# Fitting a minibinder to a YbjN domain

How can a small protein cover greasy side chains while also satisfying the charges and backbone groups scattered among them? That was the problem posed by a surface of helices, strands and loops on our target, a YbjN domain-containing protein from Conchiformibius. All structures and binding changes here came from a computer model judging predicted interfaces, and none was measured.

The target sequence: MKNLLTATLASVALAFSPSVMAADMVDAKNPKKIADLIDQWADDVQIKKDDKGDPLITFKYMDVNQIVAFYGCKQNKNCKSLQFISPWKNDGKQTLQTANRWNQSKRFVRMYLDKDNDVMMEMDVDLEVAVPTEYLRTVMKTWQVSLLAFAVDGAEK

The starting binder, 64 residues long: MRLSPEEWEEQRERQYDDAMGFLMRQARRLAAERGEELDDEEALEAAEELVRRYVRDFFGDDFR

The two are predicted to dock like this:
């Protein structure tokens, strides 16, 4: 009557399917997986196409609009790298000197003024070779915390 | 480049105000859990301190 122990052991063994191991790697060829990773910490995540038909991800973090652009694409697919982008309207307080000071004193994310004198915050990620997903999560955390620092200290009037 | 000029402008508009508004709401939420109510100046100061602490905890001295 009581043969439930055998079924319990079989249930535990099935928890280690090969698909879990396949989900541990990521590269720039998979915009959907990258968007799914962003969706774990951001809002309004959408996959779009840019003017050239290449993948583009838009999202919000801290209620701030942000983008991941894909580069090195072949026929709009099989891309090789990412760029995290956060454009900020310049309220007149950010100058070339401000941008240079940021770039000299902060790692990872670069700051520059575009042709309209607006602020661009950017970080490039080489992802032609697949990496552990946890590596990309660390890169995404670096982006998040760098933008927090910029919002508090770099956007002052 | 990747977006139209109109789309780029939409992405930029009021980003600083939105970010600080979000951070002040987080600071007020944490204070409310302690039974405290913050005015705007207090919420701003608390938000800035929370961020500076988090940046310091995550990067240590390696950010600068």
């Amino acid at each position: 009557m009581k043969n439930l122990l055998t079924a319990t052991l079989a249930s535990v063994a099935l928890a280690f399917s090969p698909s879990v191991m396949a989900a541990d790697m990521v590269d720039a060829k998979n915009p959907k997986k990258i968007a799914d990773l962003i969706d774990q910490w951001a809002d309004d995540v959408q996959i779009k196409k840019d003017d050239k038909g290449d993948p583009l991800i838009t999202f919000k973090y801290m209620d701030v609009n942000q983008i991941v652009a894909f580069y090195g694409c072949k026929q709009n697919k099989n891309c090789k790298s990412l760029q995290f982008i956060s454009p900020w309207k310049n309220d007149g307080k950010q100058t070339l000197q401000t941008a240079n000071r940021w770039n000299q004193s902060k790692r990872f994310v670069r700051m520059y003024l575009d042709k309209d004198n607006d602020v661009m915050m950017e970080m490039d990620v080489d992802l032609e070779v697949a990496v552990p997903t946890e590596y990309l999560r660390t890169v995404m955390k670096t982006w998040q915390v760098s933008l927090l620092a910029f919002a508090v200290d770099g956007a002052e009037k | 480049m990747r977006l139209s000029p109109e789309e780029w402008e939409e992405q930029r508009e009021r980003q600083y105000d939105d970010a600080m508004g979000f951070l002040m709401r987080q600071a007020r939420r944490l204070a409310a859990e302690r039974g405290e109510e913050l005015d705007d100046e207090e919420a701003l100061e608390a938000a800035e301190e929370l961020v500076r602490r988090y940046v310091r905890d995550f990067f240590g001295d390696d950010f600068r």

Each mutant carried several replacements in the binder and was compared with the reference, the best design up to that point.

## The third helix, the tail and their partners

A19→G with R64→W was predicted to diminish binding. Binder A19 had rested against target W88, while R64 sat near the like charge of target K106. Glycine may have loosened the second helix, but the mutant could not be placed reliably.

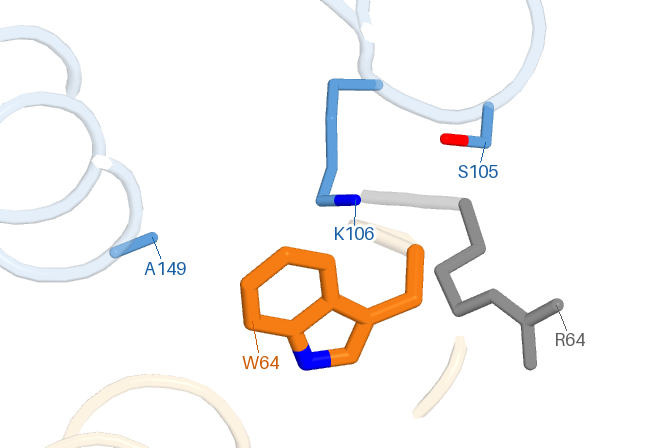
R64→W near target S105, K106 and A149, with the old side chain gray, the new one orange and target residues blue. Only one of the repeated predictions is pictured each time, with dashes for its possible hydrogen bonds; a bond that most other predictions lack is treated as absent in the text.

Predicted binding also diminished with L23→A and F58→M. Binder L23 had only grazed the target, whereas the F58 ring lay across the target's helical K141, T142 and V145. Flexible methionine may have covered that patch less well, though its position was uncertain.

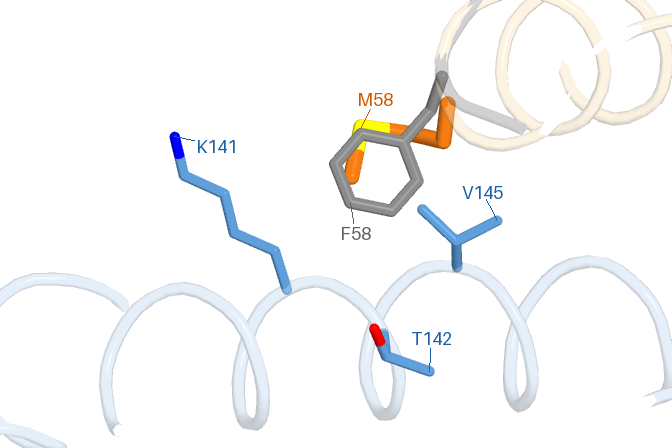
F58→M beside target K141, T142 and V145.

Together, E9→G, Y16→V and F63→I diminished computed binding. They removed a salt bridge to target K89, a ring against target W88, and a ring among target W102, K106, S146 and A149. No dependable structure showed which loss mattered.

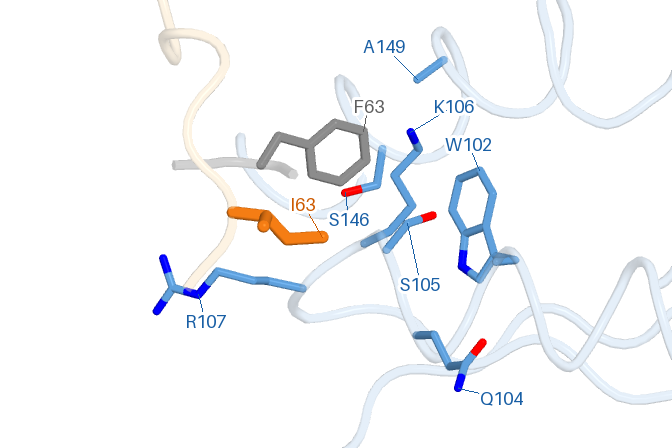
F63→I, overlaid on the earlier pose, near target W102, K106 and A149.

The mutant with E9→M, E48→N and F63→L was likewise predicted to diminish binding. It gave up the same salt bridge and tail ring, and shortened a side chain that had touched target V152. Its new contacts remained unclear.

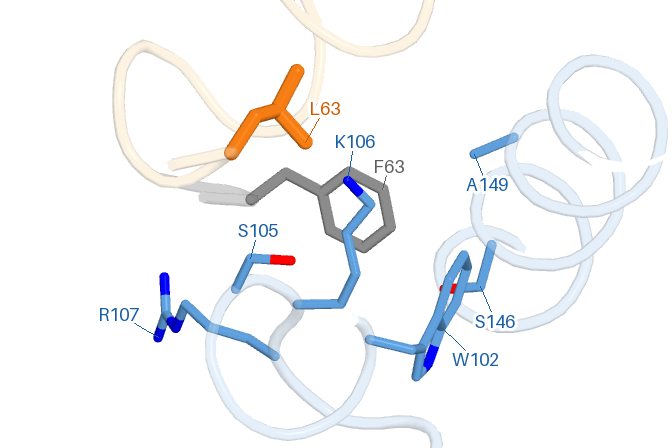
F63→L among target W102, K106, S146 and A149.

Pairing F58→M with D62→E diminished modelled binding. Binder D62 had bonded to target R107 through its backbone, which glutamate could also offer. Suspicion therefore fell on the lost ring, without a trustworthy pose to confirm it.

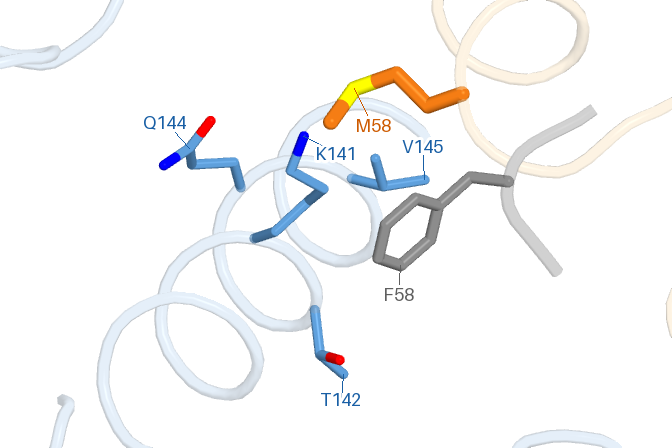
F58→M with target K141, T142, Q144 and V145.

For R12→P, Y16→K and F58→L, the prediction was diminished binding. Binder R12 had formed salt bridges with target D114 and D118 and a backbone hydrogen bond with K89. Proline lacks both the charge and the backbone NH, a plausible cost, although the mutant's placement was unresolved.

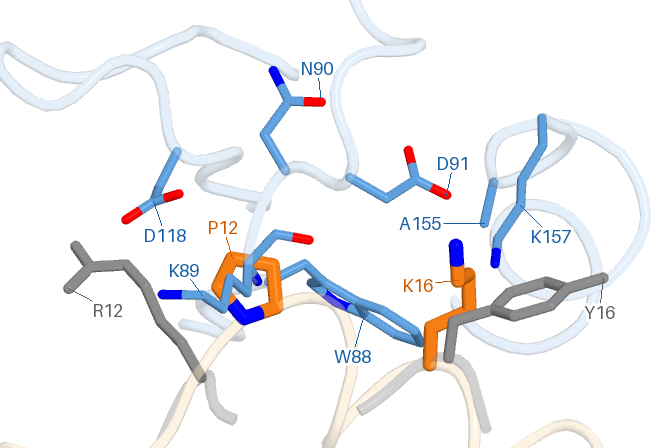
Y16→K and R12→P, overlaid on the earlier pose, near target W88, K89 and D118.

What about F22→M with D62→W? Expected binding diminished. Binder F22 had leaned on target M62 and D63, and tryptophan added bulk where the tail had met target R107. The model was too unsure of the complex to separate these effects.

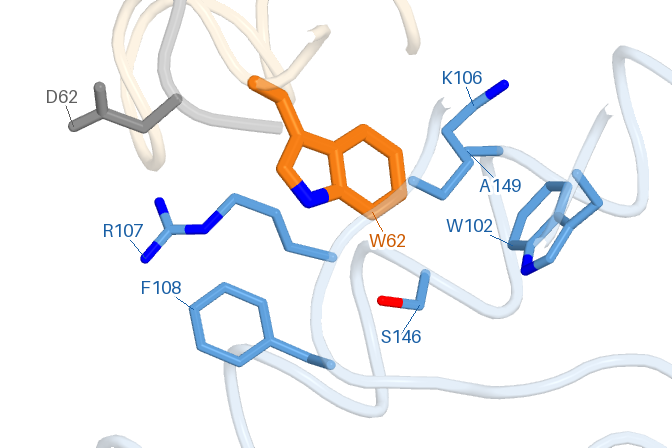
D62→W near target K106, R107 and F108.

R25→K, E48→M and F59→Y were predicted to diminish binding, again without a clear pose. Binder R25 had paired with target D63, and F59 had nestled against target F108, T142 and V145. An added hydroxyl may have suited that largely nonpolar patch poorly.

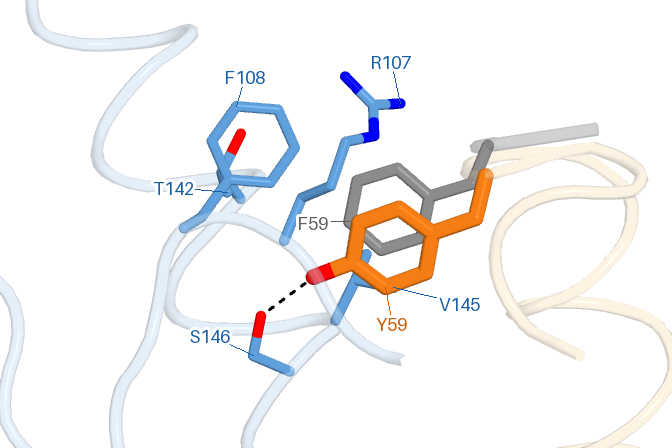
F59→Y beside target F108, T142 and V145.

E13→D with F63→W was predicted to boost binding, and this mutant replaced the starting design as the reference. Neither acid at binder position 13 made a steady contact. W63 kept the old ring's partners and its backbone bond to target R107, and now also pressed against R107. The broader ring was thus the likelier contributor, consistent with the poorer isoleucine and leucine mutants, though it was never tested alone.

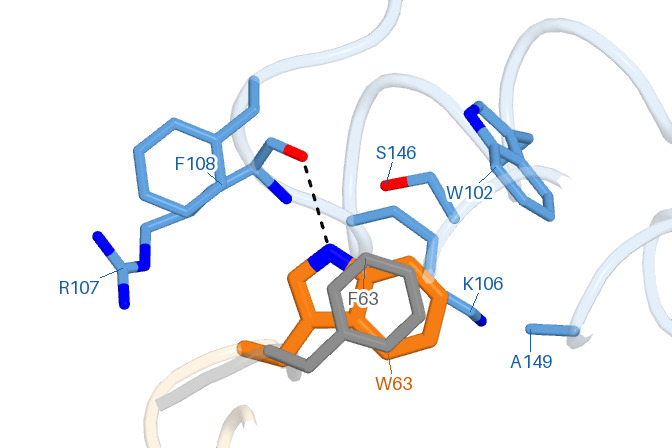
F63→W among target W102, K106, R107, S146 and A149.

## The second helix and the target's strands

Combining Q11→M, Y16→F and F22→A greatly boosted predicted binding, and all three were carried forward. Binder Q11 had engaged only target N65, whereas methionine also reached Q66, I67 and P87. Binder F16 lost tyrosine's hydrogen bond to the target K89 backbone, but kept W88 and D91 and added F150 and A151. The small A22 still touched target M62 and D63. Wider nonpolar contact probably helped, but the credit belonged to the trio.

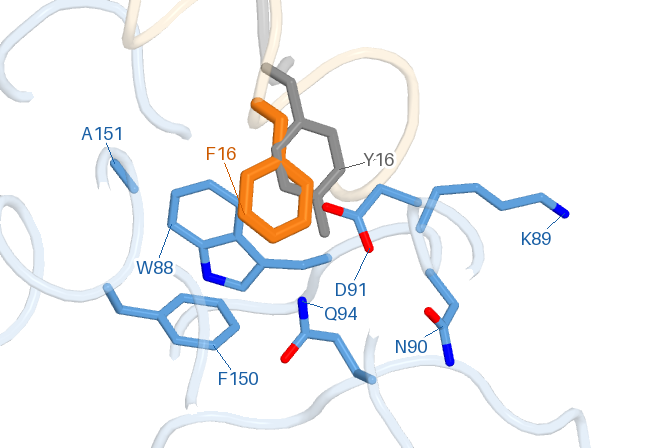
Y16→F near target W88, D91, F150 and A151.

With D18→T and L23→A, modelled binding diminished sharply. In this reference, binder L23 lay against target M62 and L148, while alanine merely brushed M62 and V152. Binder T18 settled against target D63, apparently too little to repay the loss of leucine's hydrophobic reach.

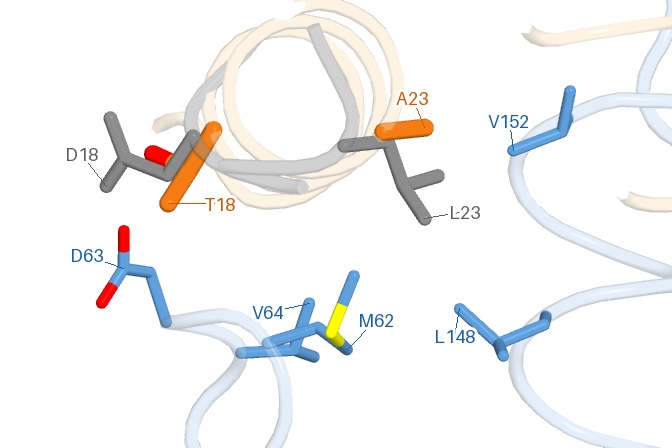
L23→A and D18→T near target M62, D63, L148 and V152.

E9→D plus Q15→I was predicted to diminish binding greatly. The shorter acid lost its salt bridge to target K89. Binder Q15 had hydrogen-bonded to the backbone of target N65 and P87, which isoleucine's side chain cannot do. I15 lay instead against target K89 and D91, suggesting that the binder had slipped.

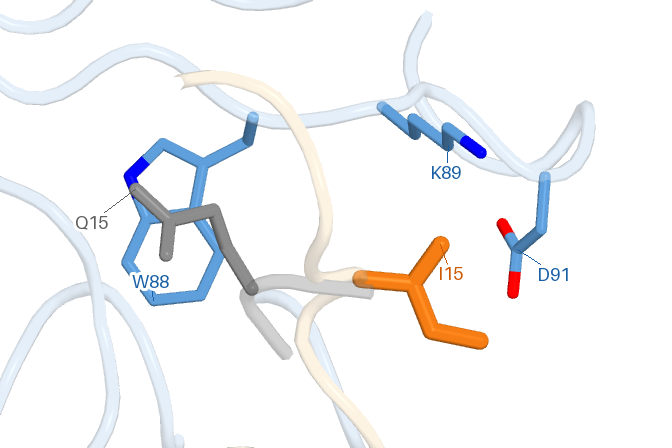
Q15→I, with the old binder overlaid on the new pose, near target W88, K89 and D91.

Computed binding diminished steeply with E7→I and F16→V. Binder I7 found target L56, but V16 only skimmed target W88 and D91 and no longer reached F150 or A151. Valine seemed too short to stand in for a ring, hydrophobic though it was.

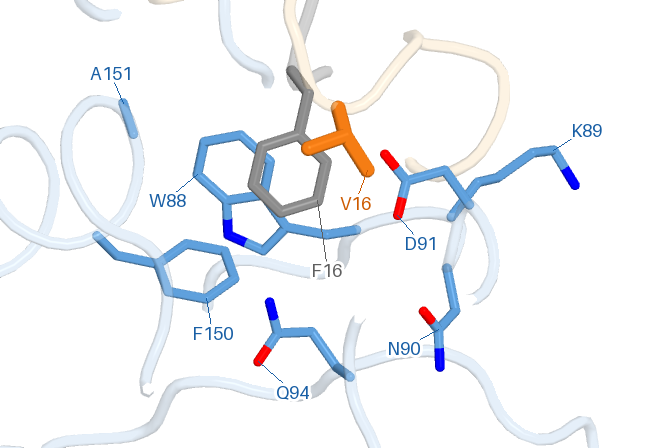
F16→V beside target W88, D91, F150 and A151.

The pair D13→N and Q15→M strongly diminished predicted binding. Binder N13 took over the bonds to the target N65 and P87 backbone, while M15 moved toward target D91, Q94 and F150. The segment had apparently shifted register, so supplying those bonds from another position did not restore the original fit.

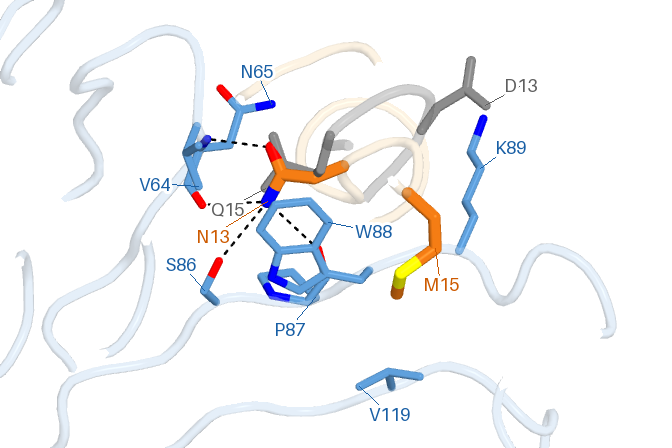
Q15→M and D13→N, with the old binder overlaid on the new pose, near target N65, P87 and W88.

## The amino terminus and first helix

R2→L with D18→N boosted predicted binding and became the reference. Leucine kept contact with target A69 but gave up Y71 and the salt bridge to D50. Meanwhile, binder M1 gained backbone hydrogen bonds with target D51, and N18 rested on target D63. Removing a negative charge beside that acid may have helped, as may the rearranged terminus.

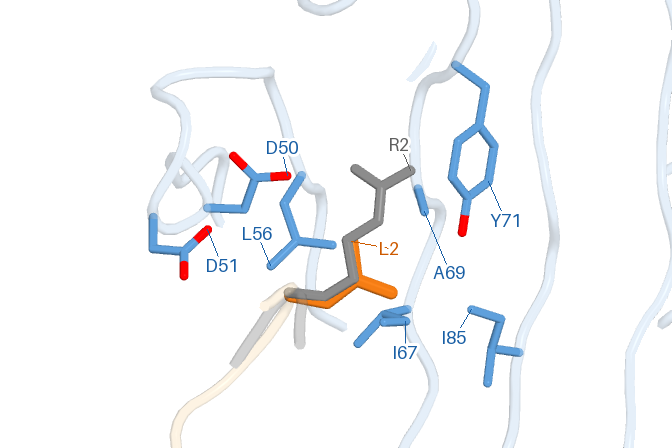
R2→L near target D50, D51, A69 and Y71.

E7→M and R12→Y were predicted to diminish binding. Their salt bridges to target K48 and D118 disappeared, as did the one between binder E9 and target K89. Tyrosine kept the backbone bond to target K89, touched M120 and hydrogen-bonded to D114, but that apparently did not make up for the lost charge pairs.

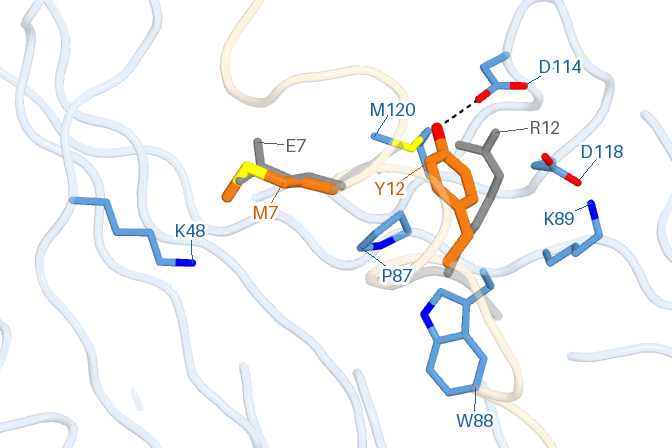
R12→Y and E7→M near target K48, K89, D114 and D118.

## The whole interface

The best design carried R2→L, Q11→M, E13→D, Y16→F, D18→N, F22→A and F63→W, which together were predicted to boost binding greatly over the start, with a confidently modelled interface.

Its sequence: MLLSPEEWEEMRDRQFDNAMGALMRQARRLAAERGEELDDEEALEAAEELVRRYVRDFFGDDWR

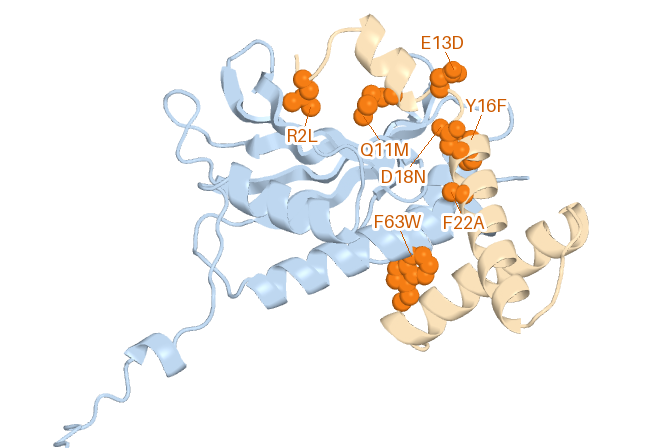
The final complex, with the target pale blue, the binder pale orange and side chains that differ from the start as orange spheres.

So what did this target want? Because replacements always came in groups, the lessons were inferences. The predictions favored aromatic rings at binder position 16 against target W88 and F150, at 58 and 59 around target V145, and at 63, preferably tryptophan, beside target W102. They also favored methionine at 11 over target I67, and leucine at 23 between target M62 and L148.

Among polar groups, they favored glutamine at 15 to meet the target's backbone, a neutral asparagine at 18, and binder E7, E9 and R12 opposite target K48, K89 and D118. The changes to avoid, by these predictions, were shrinking those hydrophobic anchors, trading their rings for aliphatic chains, and putting grease where a polar side chain already satisfied the target's backbone at N65 and P87.